# A minibinder along a strand of a DUF5615 protein

The starting design is a 66-residue minibinder that lays its first strand alongside a strand of its target, a DUF5615 domain-containing protein from Bacteroidota. All structures and binding outcomes here are computational predictions, and none has been measured.

Target sequence: MKLLFDQNISHRILKILPDEYIGSTSIKSQKLIDSSDRAIWEFAKKNDYIIVTQDSDFNDLNSLFGFPPKIIWIRTGNLKTDEIAKILLEHADEIEEFNQDPNFGCFEILALKK

Starting binder sequence: QIIIVTLFIKDGNLIIALADERLAKRIISELRKKGFPVRARINKKGKFEITSPESAHDFVKRVLEQ

Backbone hydrogen bonds join binder Gln1, Ile3, Val5 and Leu7 to target Lys114, Leu112, Leu110 and Glu108, respectively. Side chains alternate along a strand, so the pairing has two faces. On one, binder Ile2, Ile4, Thr6 and Phe8 meet a surface formed by target Ile87, His91, Phe107 and Ala111. On the other, the binder's second helix approaches target Arg75, Glu108 and Leu112. Each mutant is made from, and compared with, the best design so far, called the working design.

## The paired strand and the helix beside it

Ile4Leu + Asp11Asn ranks worse than the starting design. Binder Ile4 sits against target Ile87, His91 and Ala111, while Asp11, in a binder loop, lies near the similarly charged target Asp101. Leucine changes the branching and asparagine removes the charge, but the mutant cannot be placed reliably on the target, and neither substitution can be blamed alone.

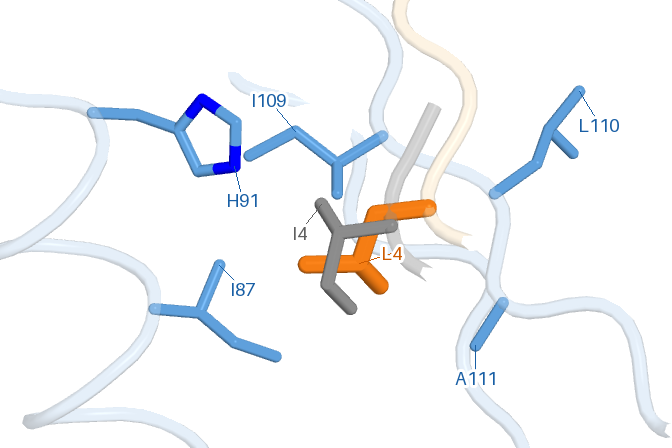
Ile4Leu near target Ile87, His91 and Ala111, with the old side chain gray, the new one orange and target residues blue. The close-ups each come from a single predicted structure, whose polar contacts are dashed; the description keeps to bonds found in a majority of the models.

Ile2Leu is predicted to bind better and becomes the working design. Near the start of the strand, the side chain trades target Ala111 for Lys113. Elsewhere, binder Lys47 gains a hydrogen bond to the backbone of target Glu90 and touches target His91, which binder Ile4 leaves. The benefit may therefore reflect a wider adjustment of the fit.

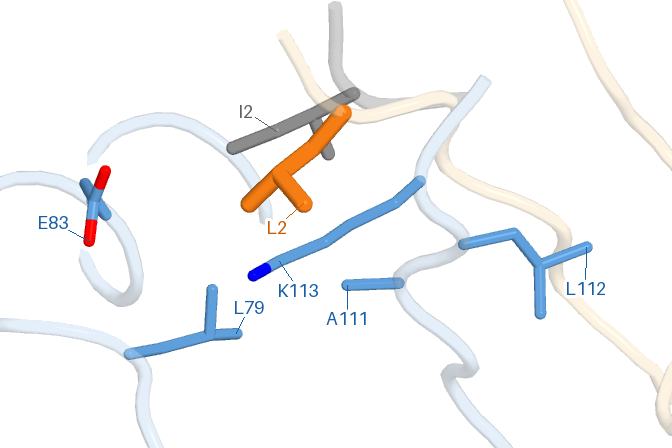
Ile2Leu beside target Leu79, Ala111 and Lys113.

Leu64Tyr is predicted to be deleterious. Binder Leu64, in the second helix, rests on target Leu112. A larger ring with a polar tip may be hard to accommodate there, although no dependable model of the mutant complex is available to confirm it.

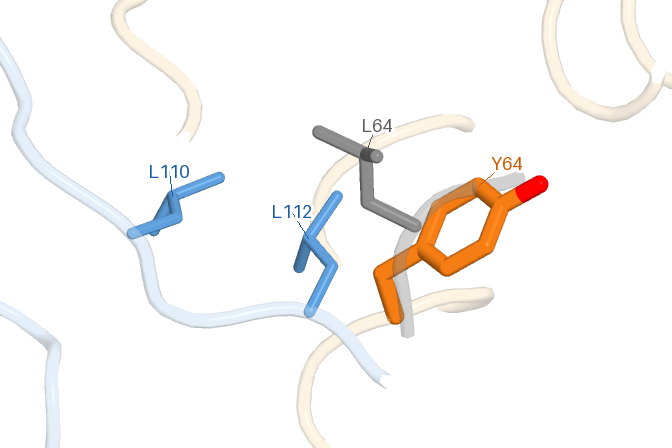
Leu64Tyr beside target Leu110 and Leu112.

Leu2Met is predicted to be neutral, so leucine stays. Methionine touches target Ala111 in place of Lys113, suggesting that this end of the strand accepts more than one hydrophobic shape.

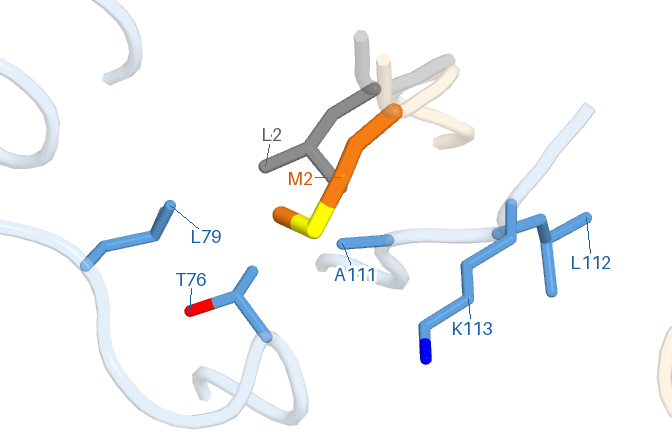
Leu2Met with target Leu79, Ala111 and Lys113.

Leu2Glu + Leu7His ranks far worse. In the working design, binder Leu2 contacts target Lys113, and binder Leu7 covers target Glu108 and Leu110. The mutant has no trustworthy placement. Losing hydrophobic side chains at two points of the paired strand is a plausible cause, but their shares cannot be separated.

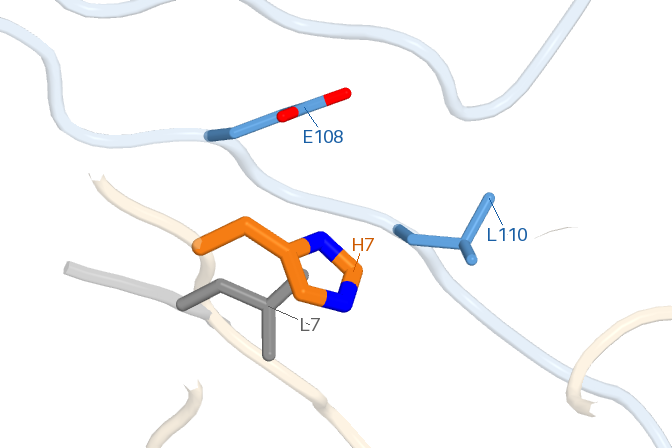
Leu7His beside target Glu108 and Leu110.

Glu65Phe ranks better and is carried forward. The glutamate, at the end of the binder's second helix, only grazes target Arg75, whereas phenylalanine lies against target Leu110 and Leu112. Covering these leucines with a nonpolar ring is probably worth more than a marginal approach between opposite charges.

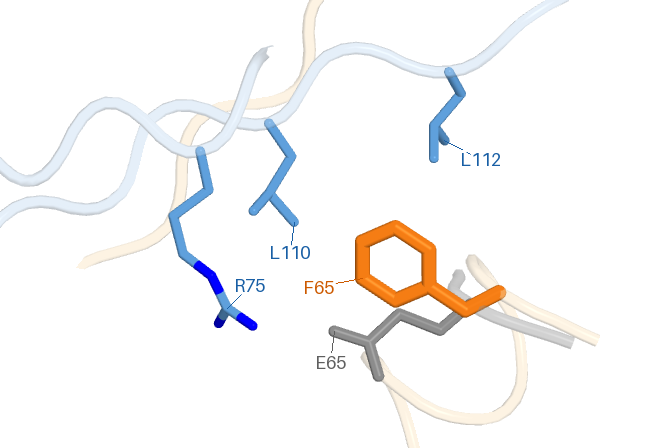
Glu65Phe with target Arg75, Leu110 and Leu112.

## Around target Phe104, Phe107 and Glu108

Phe8Ile + Ile9Tyr is predicted to bind worse. Binder Phe8 reaches target Glu97, Phe98 and Phe107; isoleucine keeps only Phe107 and picks up Phe104. Binder Ile9 contacts target Phe104, which tyrosine merely brushes. Binder Lys10 also loses its salt bridge to target Glu97, so several losses could contribute.

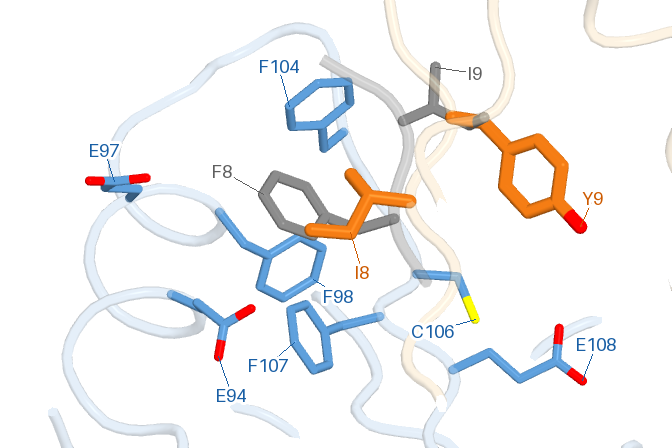
Phe8Ile + Ile9Tyr among target Glu97, Phe98, Phe104 and Phe107.

Lys10Phe ranks worse. At this end of the binder's first strand, both side chains lie against target Glu97 and Asp101, but only lysine forms a salt bridge with Glu97. In this setting, the ring appears to give up a charge pair without finding a nonpolar partner.

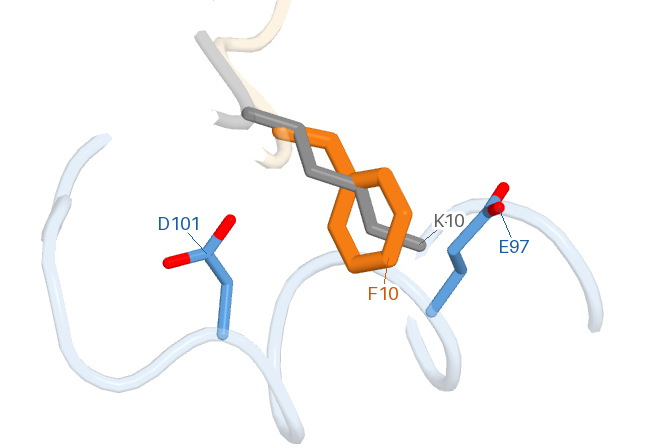
Lys10Phe beside target Glu97 and Asp101.

Leu7Lys + Ala17Gln is predicted to be strongly deleterious. It puts a charge where binder Leu7 meets target Glu108 and Leu110, and enlarges a second-strand residue that hardly reaches target Glu94. The modelled complex is too uncertain to read. A second large drop involving Leu7 suggests that this leucine matters, though again it does not change alone.

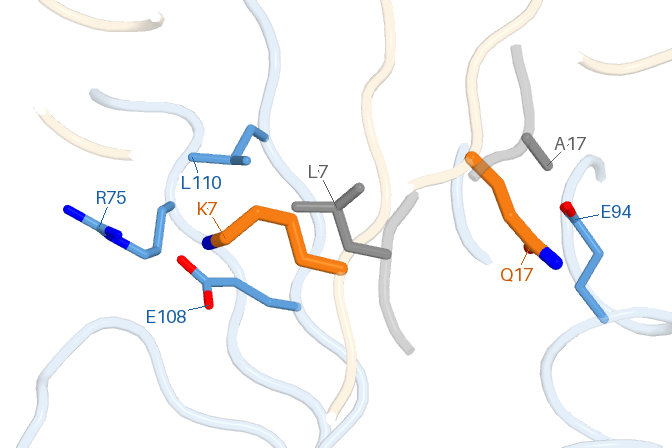
Leu7Lys + Ala17Gln with target Arg75, Glu94, Glu108 and Leu110.

Phe8Ile + Phe65Trp ranks below the working design. Tryptophan keeps the contacts with target Leu110 and Leu112 and adds Arg75. Isoleucine again gives up target Glu97 and Phe98, while the salt bridge from binder Lys10 moves from target Glu97 to Asp101. The recurring losses cast suspicion on Phe8Ile without isolating it.

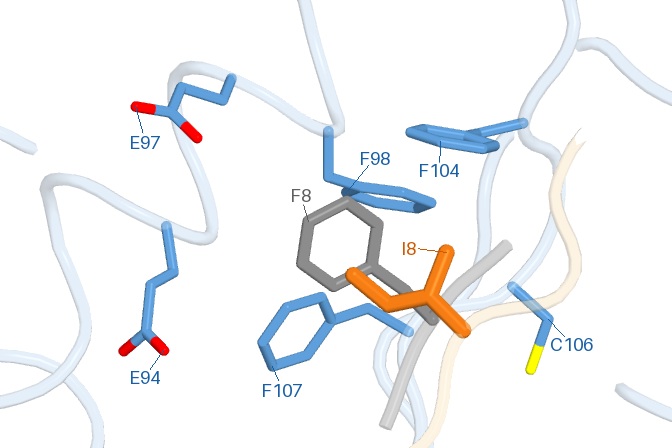
Phe8Ile among target Glu97, Phe98, Phe104 and Phe107.

## Target His91 and Arg75, on opposite faces

Ile4Thr is predicted to bind worse. Threonine still touches target Ile87 and Ala111, and makes a hydrogen bond to target His91 where isoleucine simply leans on it. That bond may not repay the lost nonpolar surface, and other contacts shift too, with binder Phe8 leaving target Phe98.

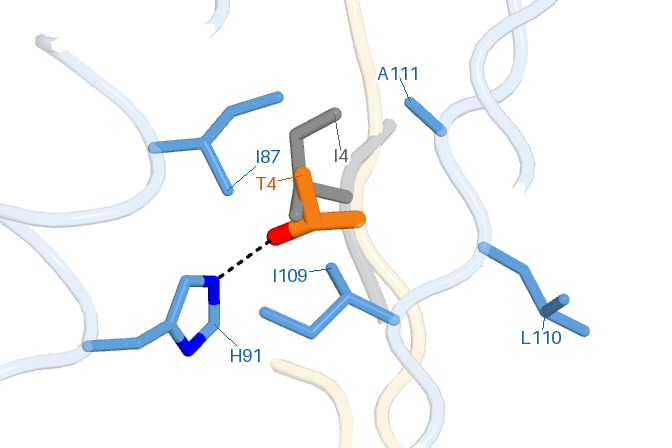
Ile4Thr beside target Ile87, His91 and Ala111.

Ile4Thr + Lys61Val ranks better, and both substitutions enter the working design. Binder Thr4 again bonds to target His91 and now also touches Ile109. In the second helix, binder Lys61 pairs with target Glu108 but sits near the positive Arg75; valine instead nestles against target Arg75 and Leu110. Since Ile4Thr alone ranks worse, the gain points to Lys61Val, at least alongside Thr4. It probably relieves repulsion while adding nonpolar contact.

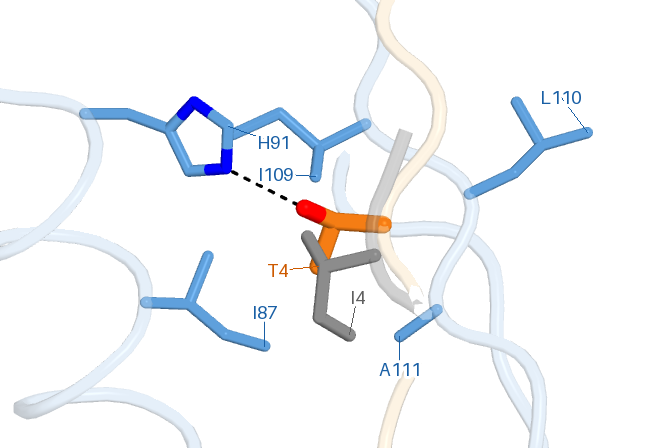
Ile4Thr with target Ile87, His91, Ile109 and Ala111.

Val61Asn is predicted to bind far worse. Asparagine makes a hydrogen bond to target Arg75 but gives up valine's close fit against Arg75 and Leu110, and binder His57 no longer rests on target Glu108. Asparagine is uncharged too, so the valine's value seems to lie in its hydrophobic packing as well as its lack of charge.

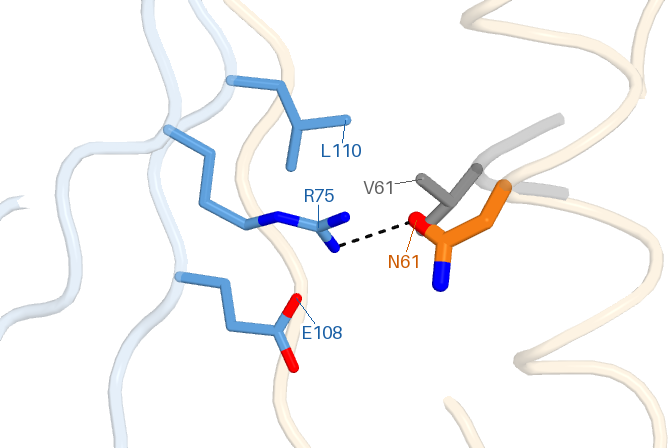
Val61Asn beside target Arg75, Glu108 and Leu110.

## The acidic helix of the target

Lys45Phe is predicted to be beneficial and is kept. Lysine, in a binder loop, touches target Glu94 and forms a salt bridge with Glu97. Phenylalanine spreads across target Asp93, Glu94 and Glu97, while binder Lys44 takes over the salt bridge and binder Lys47 gains contact with target Glu94. Acidic side chains have carbon atoms that a ring can rest on, and the binder apparently gains that surface without sacrificing the charge pair.

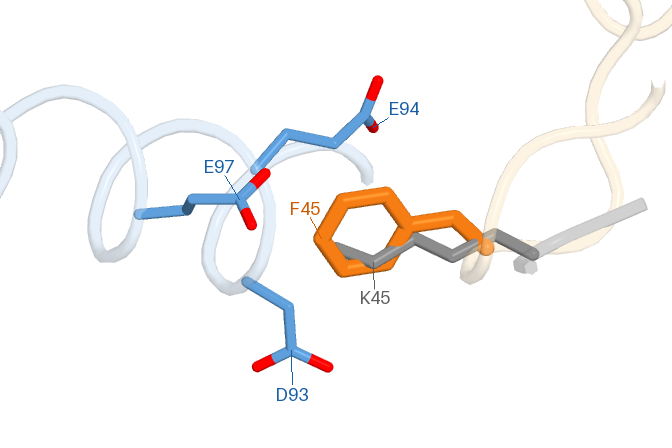
Lys45Phe with target Asp93, Glu94 and Glu97.

## Along the strand pair and its flanks

Leu2Ile + Phe8Gln ranks better and is carried forward, returning position 2 to its starting residue. Isoleucine keeps target Glu83 and Lys113, loses Leu79 and Ile87, and adds Ala111. By now binder Phe8 contacts target Phe104 and Phe107, and glutamine meets the same pair. Binder Ile15 also gains target Phe104, but these contacts do not clearly explain the result or assign it to either substitution.

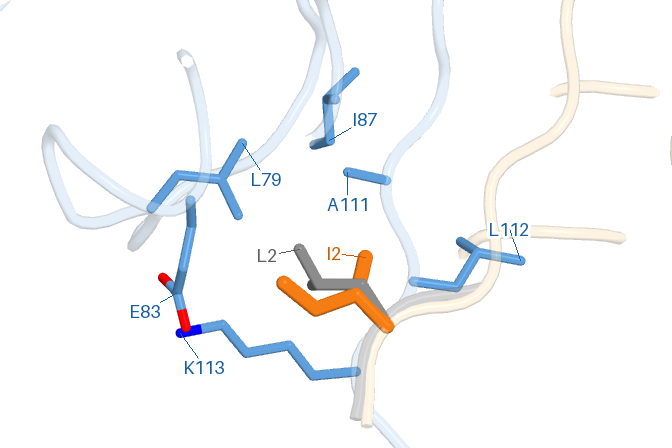
Leu2Ile among target Leu79, Glu83, Ile87, Ala111 and Lys113.

Lys10Phe + Leu64Val is predicted to bind better, and both are retained. Binder Phe10 keeps lysine's contacts with target Asn103 and Phe104 while dropping a salt bridge to Asp101. The smaller binder Val64 keeps target Leu110 and releases Leu112. Lys10Phe ranks worse in the earlier design, where the ring faces two acids; here it has an aromatic neighbour. That may account for the difference, but so may Leu64Val.

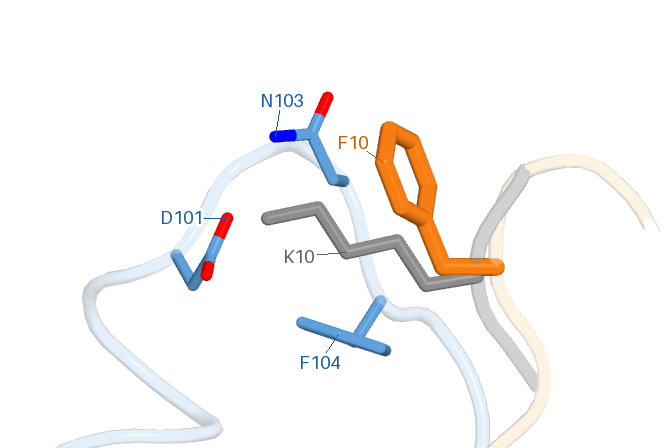
Lys10Phe beside target Asp101, Asn103 and Phe104.

Leu7Tyr + His57Lys ranks far worse. Tyrosine preserves the backbone bond to target Glu108 and the contacts with Glu108 and Leu110. In the second helix, lysine replaces histidine's hydrogen bond to target Glu108 with a salt bridge, but brings positive charge near target Arg75. Binder Val5 loses target Leu110, and binder Val61 loses target Arg75. Crowding by the ring, charge repulsion or both could be responsible.

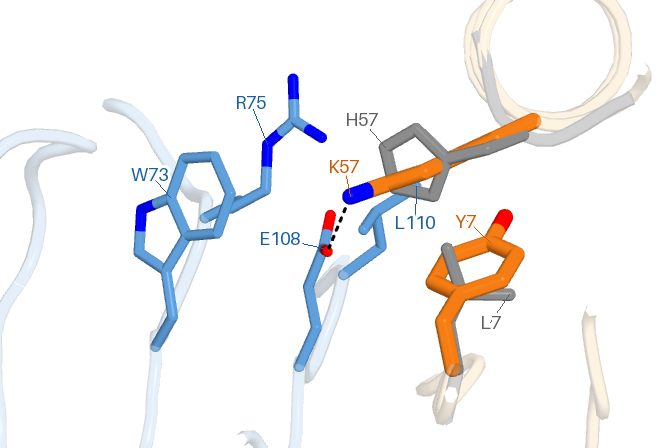
Leu7Tyr + His57Lys with target Trp73, Arg75, Glu108 and Leu110.

## The whole interface

The best design overall carries Ile4Thr + Phe8Gln + Lys10Phe + Lys45Phe + Lys61Val + Leu64Val + Glu65Phe. It ranks far better than the start, and its interface is predicted with confidence.

Final binder sequence: QIITVTLQIFDGNLIIALADERLAKRIISELRKKGFPVRARINKFGKFEITSPESAHDFVVRVVFQ

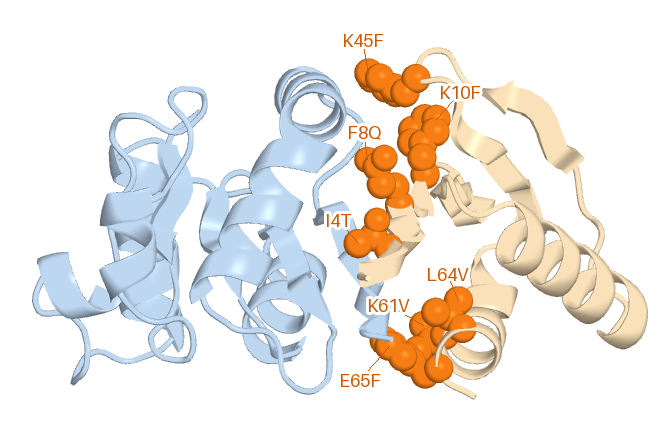
The final complex, with the target pale blue, the binder pale orange and side chains that differ from the start shown as orange spheres.

The predictions favor a binder that pairs its backbone with the target through positions 1, 3, 5 and 7, and covers target Leu110 and Leu112 with nonpolar side chains. Binder Val5, Leu7, Val61, Val64 and Phe65 provide that cover, with the clearest support for a small hydrophobic residue at 61 and an aromatic ring at 65. Binder His57 adds a hydrogen bond to target Glu108.

On the other face, they favor a ring at binder position 45 against the acidic helix, with lysines nearby to pair with target Glu94 and Glu97. Binder position 2 accepts several hydrophobic residues. Binder Gln8 and Phe10 fit beside target Phe104, though neither is shown to help alone, and Thr4 is carried along despite ranking below isoleucine in a direct comparison.

The predictions argue against asparagine or lysine at binder position 61, tyrosine at 64, and giving up a salt bridge for no new contact. They also suggest caution with positive charge near target Arg75 and with replacing binder Leu7: every mutant that changes it ranks far worse, though each carries a second substitution.